User: The target is a PAAR motif protein, possibly just one domain of it, and the binder is a nanobody.

Target sequence: MTVRAPFNPNRGGNQVVTPGAASASVTINPISKSVRLVNSGANICHVRIGTGGQTATTGDLPIRAGSEVILSKGEGEDTLAHISAAGTTLHIQPGQGGV

Starting nanobody: QVQLQESGGGLVQAGGSLRLSCAASGFTVSTYQMGWYRQAPGKEREFVAAINRNGITGYADSVKGRFTISRDNAKNTVYLQMNSLKPEDTAVYYCAAFDFSGSSGLRYWGQGTQVTVSS

Backbone model:
Amino acid sequence: MTVRAPFNPNRGGNQVVTPGAASASVTINPISKSVRLVNSGANICHVRIGTGGQTATTGDLPIRAGSEVILSKGEGEDTLAHISAAGTTLHIQPGQGGV
Amino acid sequence: QVQLQESGGGLVQAGGSLRLSCAASGFTVSTYQMGWYRQAPGKEREFVAAINRNGITGYADSVKGRFTISRDNAKNTVYLQMNSLKPEDTAVYYCAAFDFSGSSGLRYWGQGTQVTVSS
């Protein structure tokens, strides 16, 4: 049995974006080591996390409608790019752990 | 009017130290996550260090252990102590304030200060 730390969100750092048909990006908290992503809309989106300029494509990590993903990220990765052909709503919650 | 004013850049030999300052006016640094970015010629601007509202710090791997970010709330100023400088640290250094409630996540930044590290 493997025990890992539960996700501990950074208080007050939650962001909401609306992925659309063209790739767009948002600055996310560079010092968090995890990020919780929730697709609260009706359609799939795809995301890419990295530094600097990022362009999301449908080859990037899919986040299905109504789903949640908790990802590790590198300290210093401060950009999340997103795309959704039919459009959706994506919640971004920086934090630690859960991975 | 909101302003971030960087100072303390200059020319230094490899292995040397510099302290950068970022004096804020028009807002209170303790209410924002504050940070430093740098941009070398021909490269994209990259994250260096940040300090959140609770004093928790984070660093890019390339500077971890050599650079220290700190904040003096009484002077409304953020510092970057840079030790054991290397030629690859040569860049324009920018102070920034983060505001994750907006679409960009970065709300304010300064004009930058040049740091040049000679071998």
């Amino acid at each position: 049995m493997t025990v890992r730390a539960p996700f501990n969100p950074n208080r007050g750092g939650n962001q909401v974006v609306t992925p659309g048909a063209a790739s767009a990006s948002v600055t996310i908290n560079p010092i968090s080591k995890s990020v919780r992503l929730v697709n609260s809309g009706a359609n799939i989106c795809h995301v890419r996390i990295g530094t600097g300029g990022q362009t999301a494509t449908t080859g990037d990590l899919p986040i299905r409608a109504g789903s949640e993903v908790i990802l590790s990220k590198g300290e210093g990765e401060d950009t999340l790019a997103h795309i959704s052909a039919a459009g959706t709503t994506l919640h971004i919650q920086p934090g630690q752990g859960g991975v | 009017q909101v302003q971030l004013q960087e100072s303390g850049g200059g020319l230094v030999q490899a292995g040397g130290s510099l302290r950068l300052s970022c004096a804020a006016s028009g807002f209170t640094v303790s209410t924002y996550q504050m940070g430093w970015y740098r941009q070398a010629p021909g490269k994209e601007r990259e994250f260096v260090a940040a300090i959140n509202r609770n004093g928790i710090t984070g660093y890019a791997d390339s500077v971890k252990g050599r650079f220290t970010i700190s904040r003096d709330n009484a002077k409304n100023t953020v510092y970057l102590q840079m030790n054991s400088l290397k030629p690859e640290d040569t860049a324009v250094y920018y102070c920034a304030a983060f505001d994750f409630s907006g679409s960009s996540g970065l709300r304010y930044w300064g004009q930058g200060t040049q740091v040049t590290v000679s071998s």

What is the site like?

Model: It is mostly loops, with a few strand residues. With each chain numbered sequentially, binder F47 and F98 rest on target P30, binder F100 lies against target Q15, I28 and N29, and binder Y37 and K64 pair with target D78 and E75, respectively. All structures and binding outcomes here come from computation, not measurement.

User: Each step builds on the baseline, the best design so far. Is Q33->R/G102->N predicted to let the binder engage the target more strongly?

Model: No, less strongly. In CDR1, Q33 hydrogen-bonds to target N29 and packs against I31. Arginine trades both for a bond to the backbone of target R11, while CDR3 position 102 loses its faint touch on target Q15. New bonds form elsewhere, but those from binder E44 and Y59 disappear.

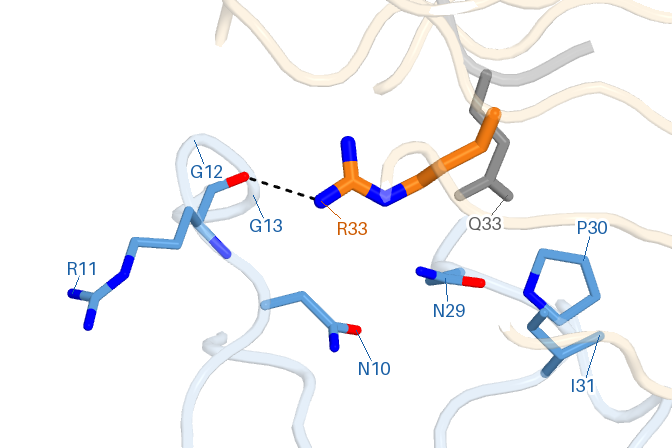
Q33->R, with the old side chain gray, the new one orange, and target residues including R11, N29 and I31 blue. The close-ups each come from a single predicted structure, whose polar contacts are dashed; the text follows the consensus of the predictions, so the two can differ.

User: True or false: Q33->M/G58->V makes the nanobody a weaker predicted binder.

Model: True, it is modelled as weaker. Methionine covers target N29, P30 and I31 without glutamine's hydrogen bond, and V58 in CDR2 settles against target I31 and E75. Binder F47 and Y59 lose contacts with those same two residues, so valine may be crowding its neighbours.

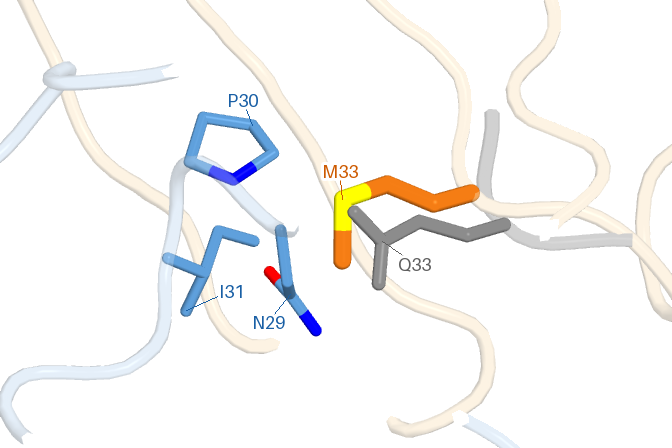
Q33->M beside target N29, P30 and I31.

User: Does the Q33->E/F98->I variant retain less predicted affinity than the baseline?

Model: Yes, far less. Glutamate keeps the bond to target N29, and I98 in CDR3 still meets target P30, though binder Y37 and E44 lose contacts. A partly buried charge or the missing aromatic ring could be responsible.

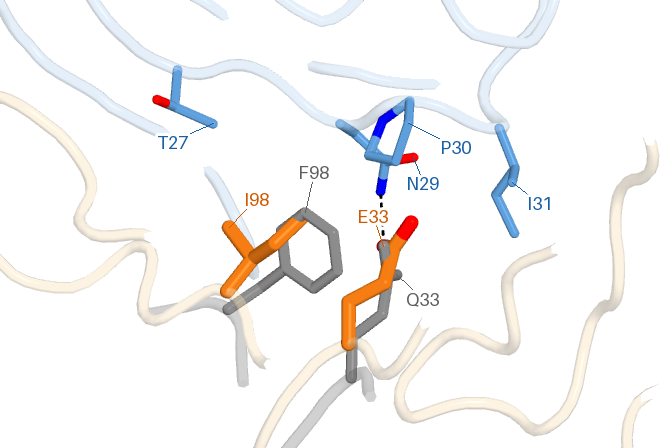
Q33->E/F98->I with target T27, N29, P30 and I31.

User: Explain briefly how G58->Q/F100->T changes binding.

Model: It erodes predicted binding severely. Threonine removes the CDR3 ring lying across target Q15, I28 and N29, and glutamine adds bulk near target I31 and E75. No reliable bound structure emerges, so the new contacts are unknown.

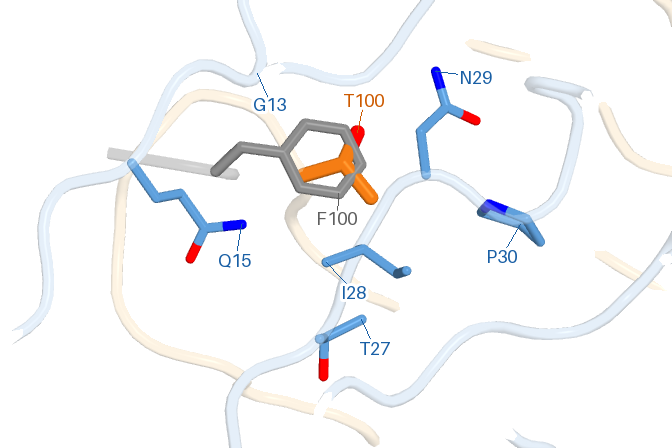
F100->T with target Q15, I28, N29 and their neighbours.

User: Does F100->H/S104->Q make the modelled association less stable?

Model: Yes, much less stable. Histidine offers a smaller, more polar ring at 100, and glutamine replaces a CDR3 serine that only grazes target V26. The binder cannot be placed with confidence, so blaming the ring is only an inference.

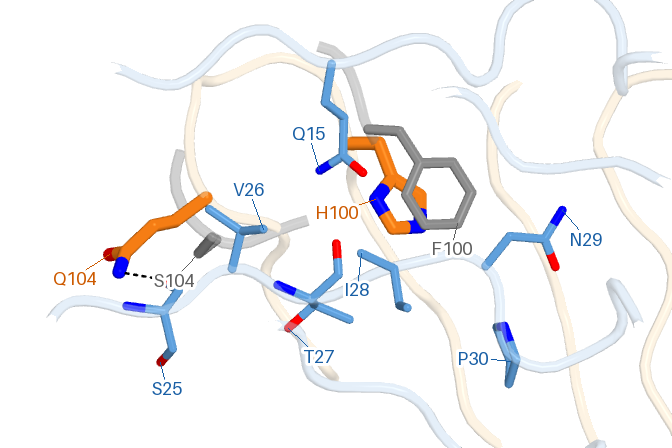
F100->H/S104->Q with target Q15 and the stretch from S25 to P30.

User: Will I56->V/Y59->K let the binder engage the target more strongly?

Model: No, it is predicted to engage about as strongly, and the baseline stays. In CDR2, either residue at 56 merely brushes target I31. Position 59 bonds to target E75 through its backbone, which may be why a different side chain is tolerated.

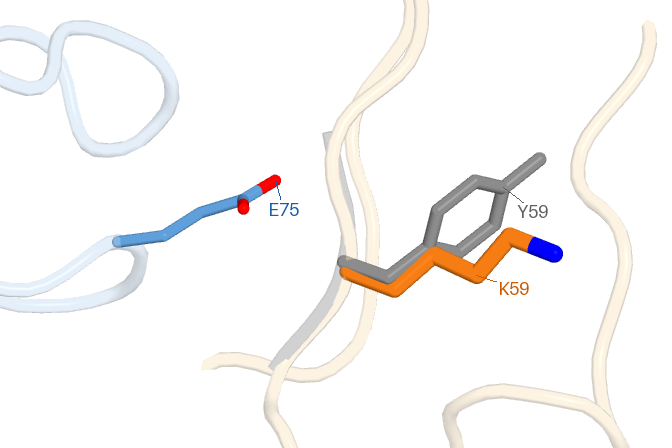
Y59->K next to target E75.

User: True or false: N52->F/S104->T weakens predicted binding.

Model: True, by a wide margin. N52 in CDR2 only skims target I31, as S104 does target V26. A bulky ring may not fit at 52, but there is no trustworthy arrangement of the complex to confirm that.

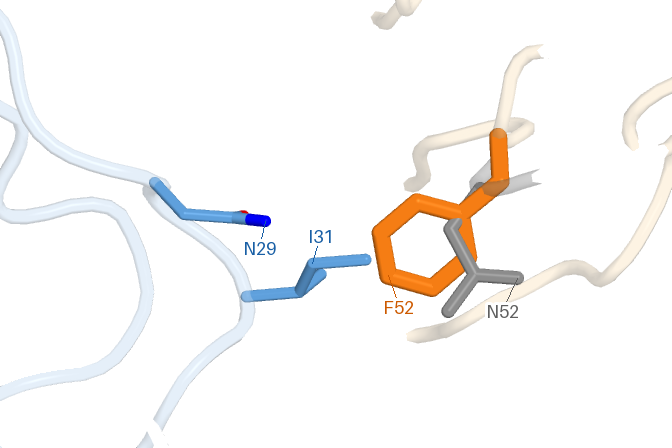
N52->F near target N29 and I31.

User: Does the T57->D/G58->R/F100->Y variant retain less affinity than the baseline?

Model: Yes, it is expected to retain far less. Opposite charges enter CDR2 beside target E75, and the ring at 100 gains a hydroxyl. The binder's placement becomes too uncertain to show which change hurts.

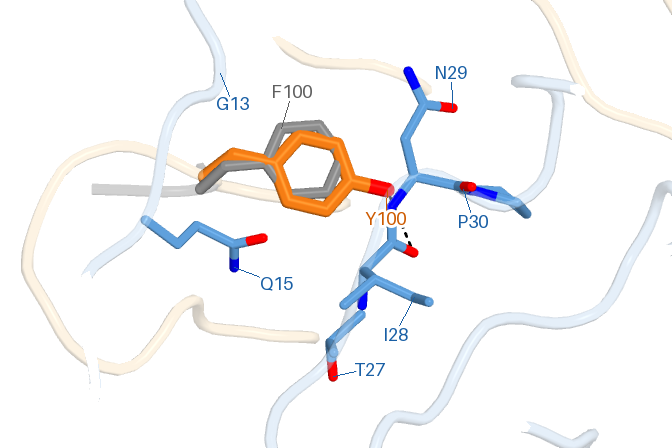
F100->Y with target residues including Q15, I28 and N29.

User: How does F100->M/G105->A change binding?

Model: It erodes computed binding. Methionine keeps target I28 and N29 but exchanges Q15 for G13. A105 in CDR3 gains packing against target T27, while binder Y59 loses its bond to target E75. A flexible chain may be an imperfect substitute for the flat ring.

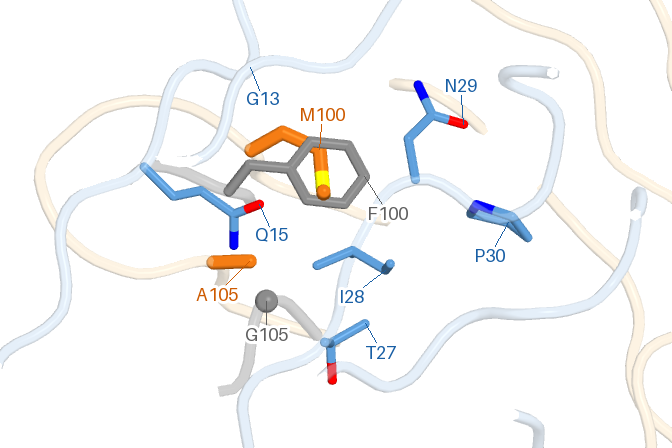
F100->M/G105->A with target G13, Q15 and T27 through P30.

User: Does G58->S/F98->Q/S104->D make the association less stable?

Model: Yes, predicted stability falls. S58 adds hydrogen bonds to target E75 and the P30 backbone, but neither Q98 nor D104 holds a lasting contact, and binder Y37 lets go of target D78. The new bonds apparently cannot offset these losses, which include the ring on target P30.

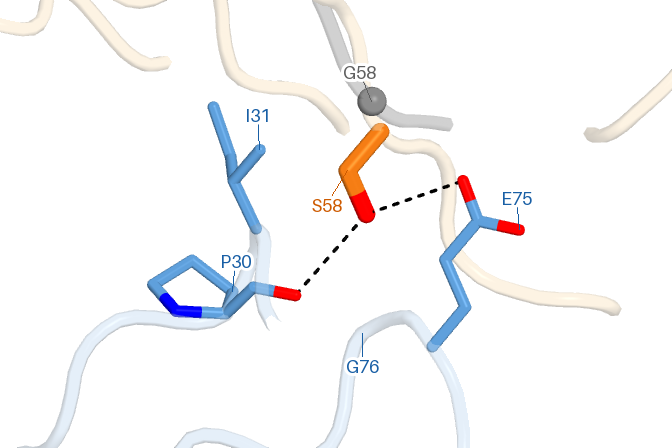
G58->S among target P30, I31, E75 and G76.

User: Will Q33->L/S103->N/S104->H let the binder engage the target more strongly?

Model: Yes, more strongly in the prediction, and this becomes the baseline. Leucine gives up the bond to target N29 and lies against P30 and I31, a plausible nonpolar match. N103 and H104 shift their light contacts from target V26 toward Q15. Methionine at 33 packs similarly in a losing variant, so leucine alone cannot be credited.

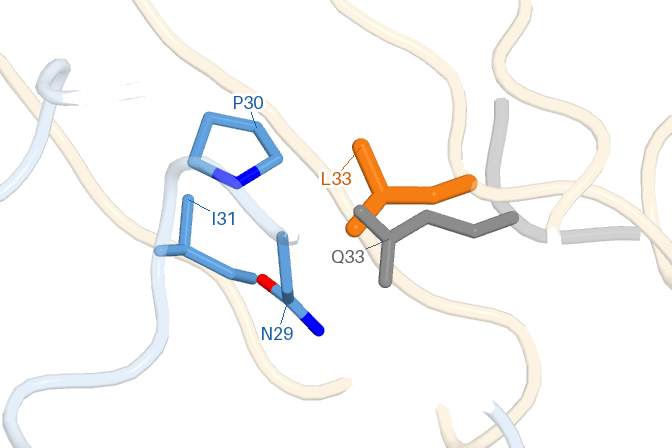
Q33->L beside target N29, P30 and I31.

User: True or false: H104->M/G105->V makes the nanobody a weaker predicted binder.

Model: False, it is modelled as stronger, and both mutations carry forward. Position 104 still only grazes target Q15. Where glycine made scant contact, valine packs against target G13, Q15 and T27, and its backbone bonds to Q15. Binder F100 moves from target T27 and I28 to G12 and G13. The contacts suggest valine fills a gap, though its effect is not isolated.

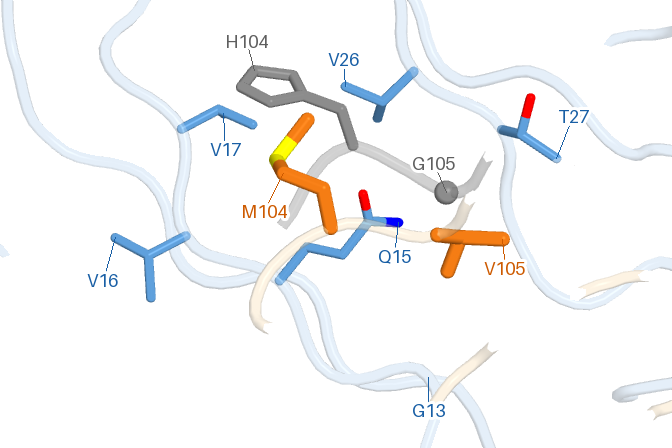
H104->M/G105->V with target residues including G13, Q15 and T27.

User: Does the R53->T/V105->K variant retain less predicted affinity than the baseline?

Model: Yes, far less. T53 in CDR2 loses arginine's slight touch on target R11. Lysine still reaches target G13 and Q15 but loses T27 and the backbone bond, and binder F100 slides back toward target I28. A long, charged chain seems ill suited to valine's place.

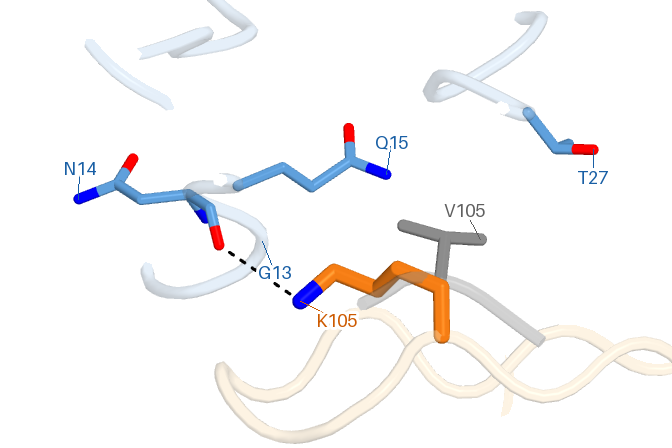
V105->K with target G13, N14, Q15 and T27.

User: Explain briefly how R53->Q/N54->D changes binding.

Model: It boosts predicted binding, giving a new baseline. Q53 forms hydrogen bonds with target R11, involving each residue's backbone. Position 54, previously without a stable contact, now forms a salt bridge to that arginine. Removing a positive charge and adding a negative one plausibly makes CDR2 a better partner for it.

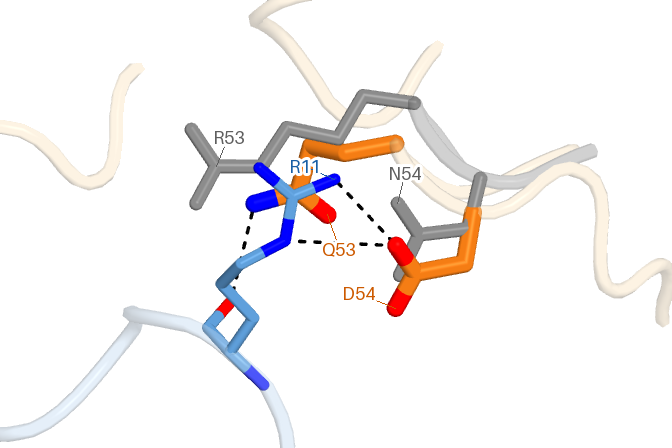
R53->Q/N54->D beside target R11.

User: Does V105->L/R107->L make the modelled association less stable?

Model: Yes, less stable. Of valine's contacts, L105 keeps only target T27. In the baseline, R107 in CDR3 leans on target T27 and forms a salt bridge with D78, and leucine does neither. Contacts gained elsewhere seem not to compensate.

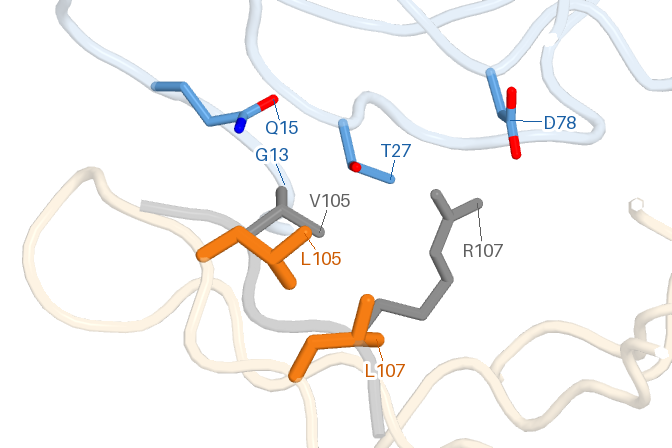
V105->L/R107->L with target G13, Q15, T27 and D78.

User: Will Y59->I/F98->L let the binder engage the target more strongly?

Model: No, it is predicted to engage far less strongly. Position 59 stays marginal to target E75. F98 spans target T27 and P30, whereas leucine reaches only P30, and binder Q53 and V105 also lose some contact. The ring may help seat the surrounding loops.

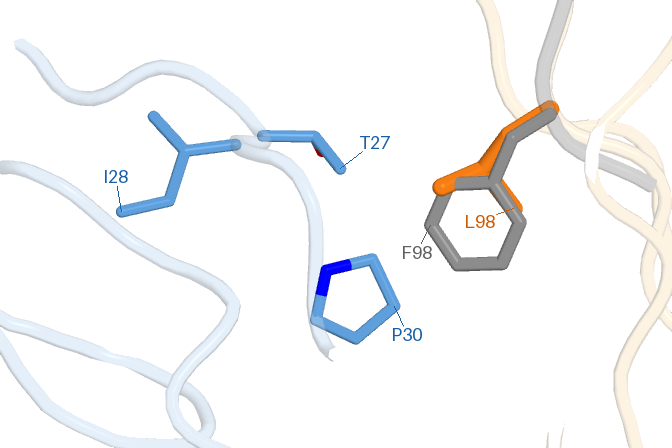
F98->L with target T27, I28 and P30.

User: True or false: Q53->R/V105->G weakens predicted binding.

Model: True, it comes out weaker. Restoring these starting residues removes position 53's bonds to target R11, along with valine's packing and its bond to target Q15. Binder F100 also leaves target G12 and G13. This supports the value of Q53 and V105 together, without separating them.

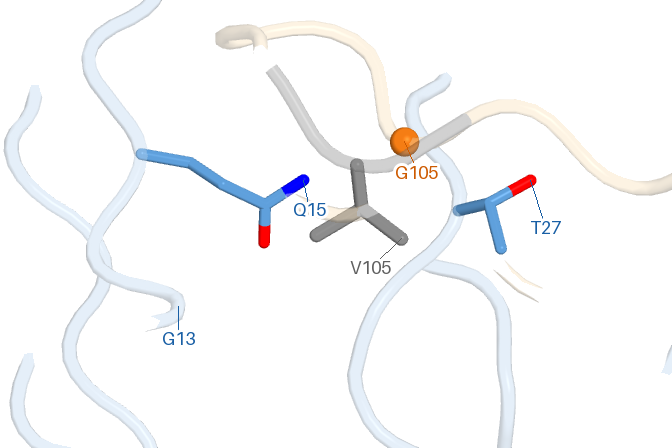
V105->G with target G13, Q15 and T27.

User: Does the F98->L/R107->L variant retain less affinity than the baseline?

Model: Yes, its computed affinity is far lower. L98 loses target P30 and scarcely reaches T27, while L107 gives up both target T27 and the salt bridge to D78. Binder Y37 also stops packing against target D78, suggesting that this whole patch loosens.

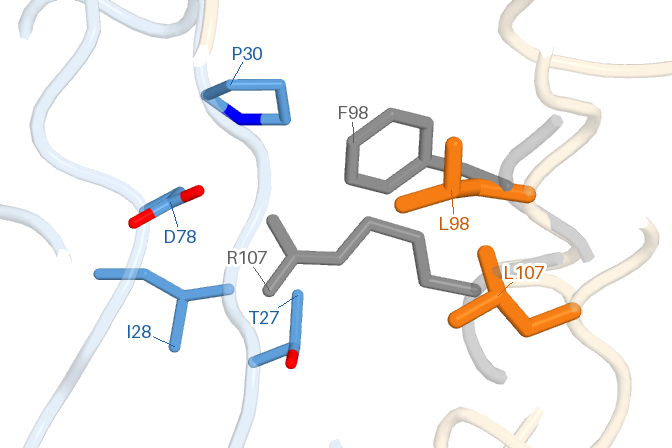
F98->L/R107->L with target T27, I28, P30 and D78.

User: Which design is best overall?

Model: The one carrying Q33->L/R53->Q/N54->D/S103->N/S104->M/G105->V, which is predicted to bind far better than the start and has a confidently modelled interface.

Final sequence: QVQLQESGGGLVQAGGSLRLSCAASGFTVSTYLMGWYRQAPGKEREFVAAINQDGITGYADSVKGRFTISRDNAKNTVYLQMNSLKPEDTAVYYCAAFDFSGNMVLRYWGQGTQVTVSS

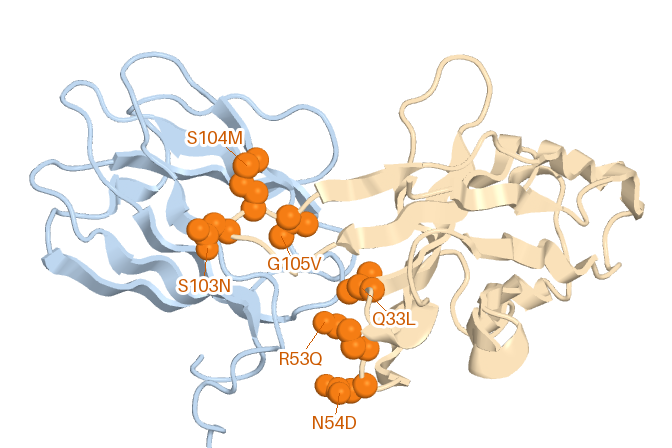
The final complex, with the target pale blue, the binder pale orange and side chains that differ from the start as orange spheres.

User: What does this target want from a binder?

Model: The predictions favor nonpolar cover for target P30 and I31, supplied by binder L33, F47, A50 and F98. In CDR3 they also favor phenylalanine at 100, against target G12, G13 and N29, and a compact, branched valine at 105, between target G13, Q15 and T27.

Around that packing, they favor polar partners for the target's charges: binder Q53 and D54 for target R11, binder K64 for target E75, and binder Y37 and R107 for target D78.

They argue against replacing F98 or F100, putting glycine, leucine or lysine in place of V105, and exchanging R107 for leucine. Every such variant fares worse, although each carries other mutations too, so these warnings rest on recurring patterns and not on isolated effects.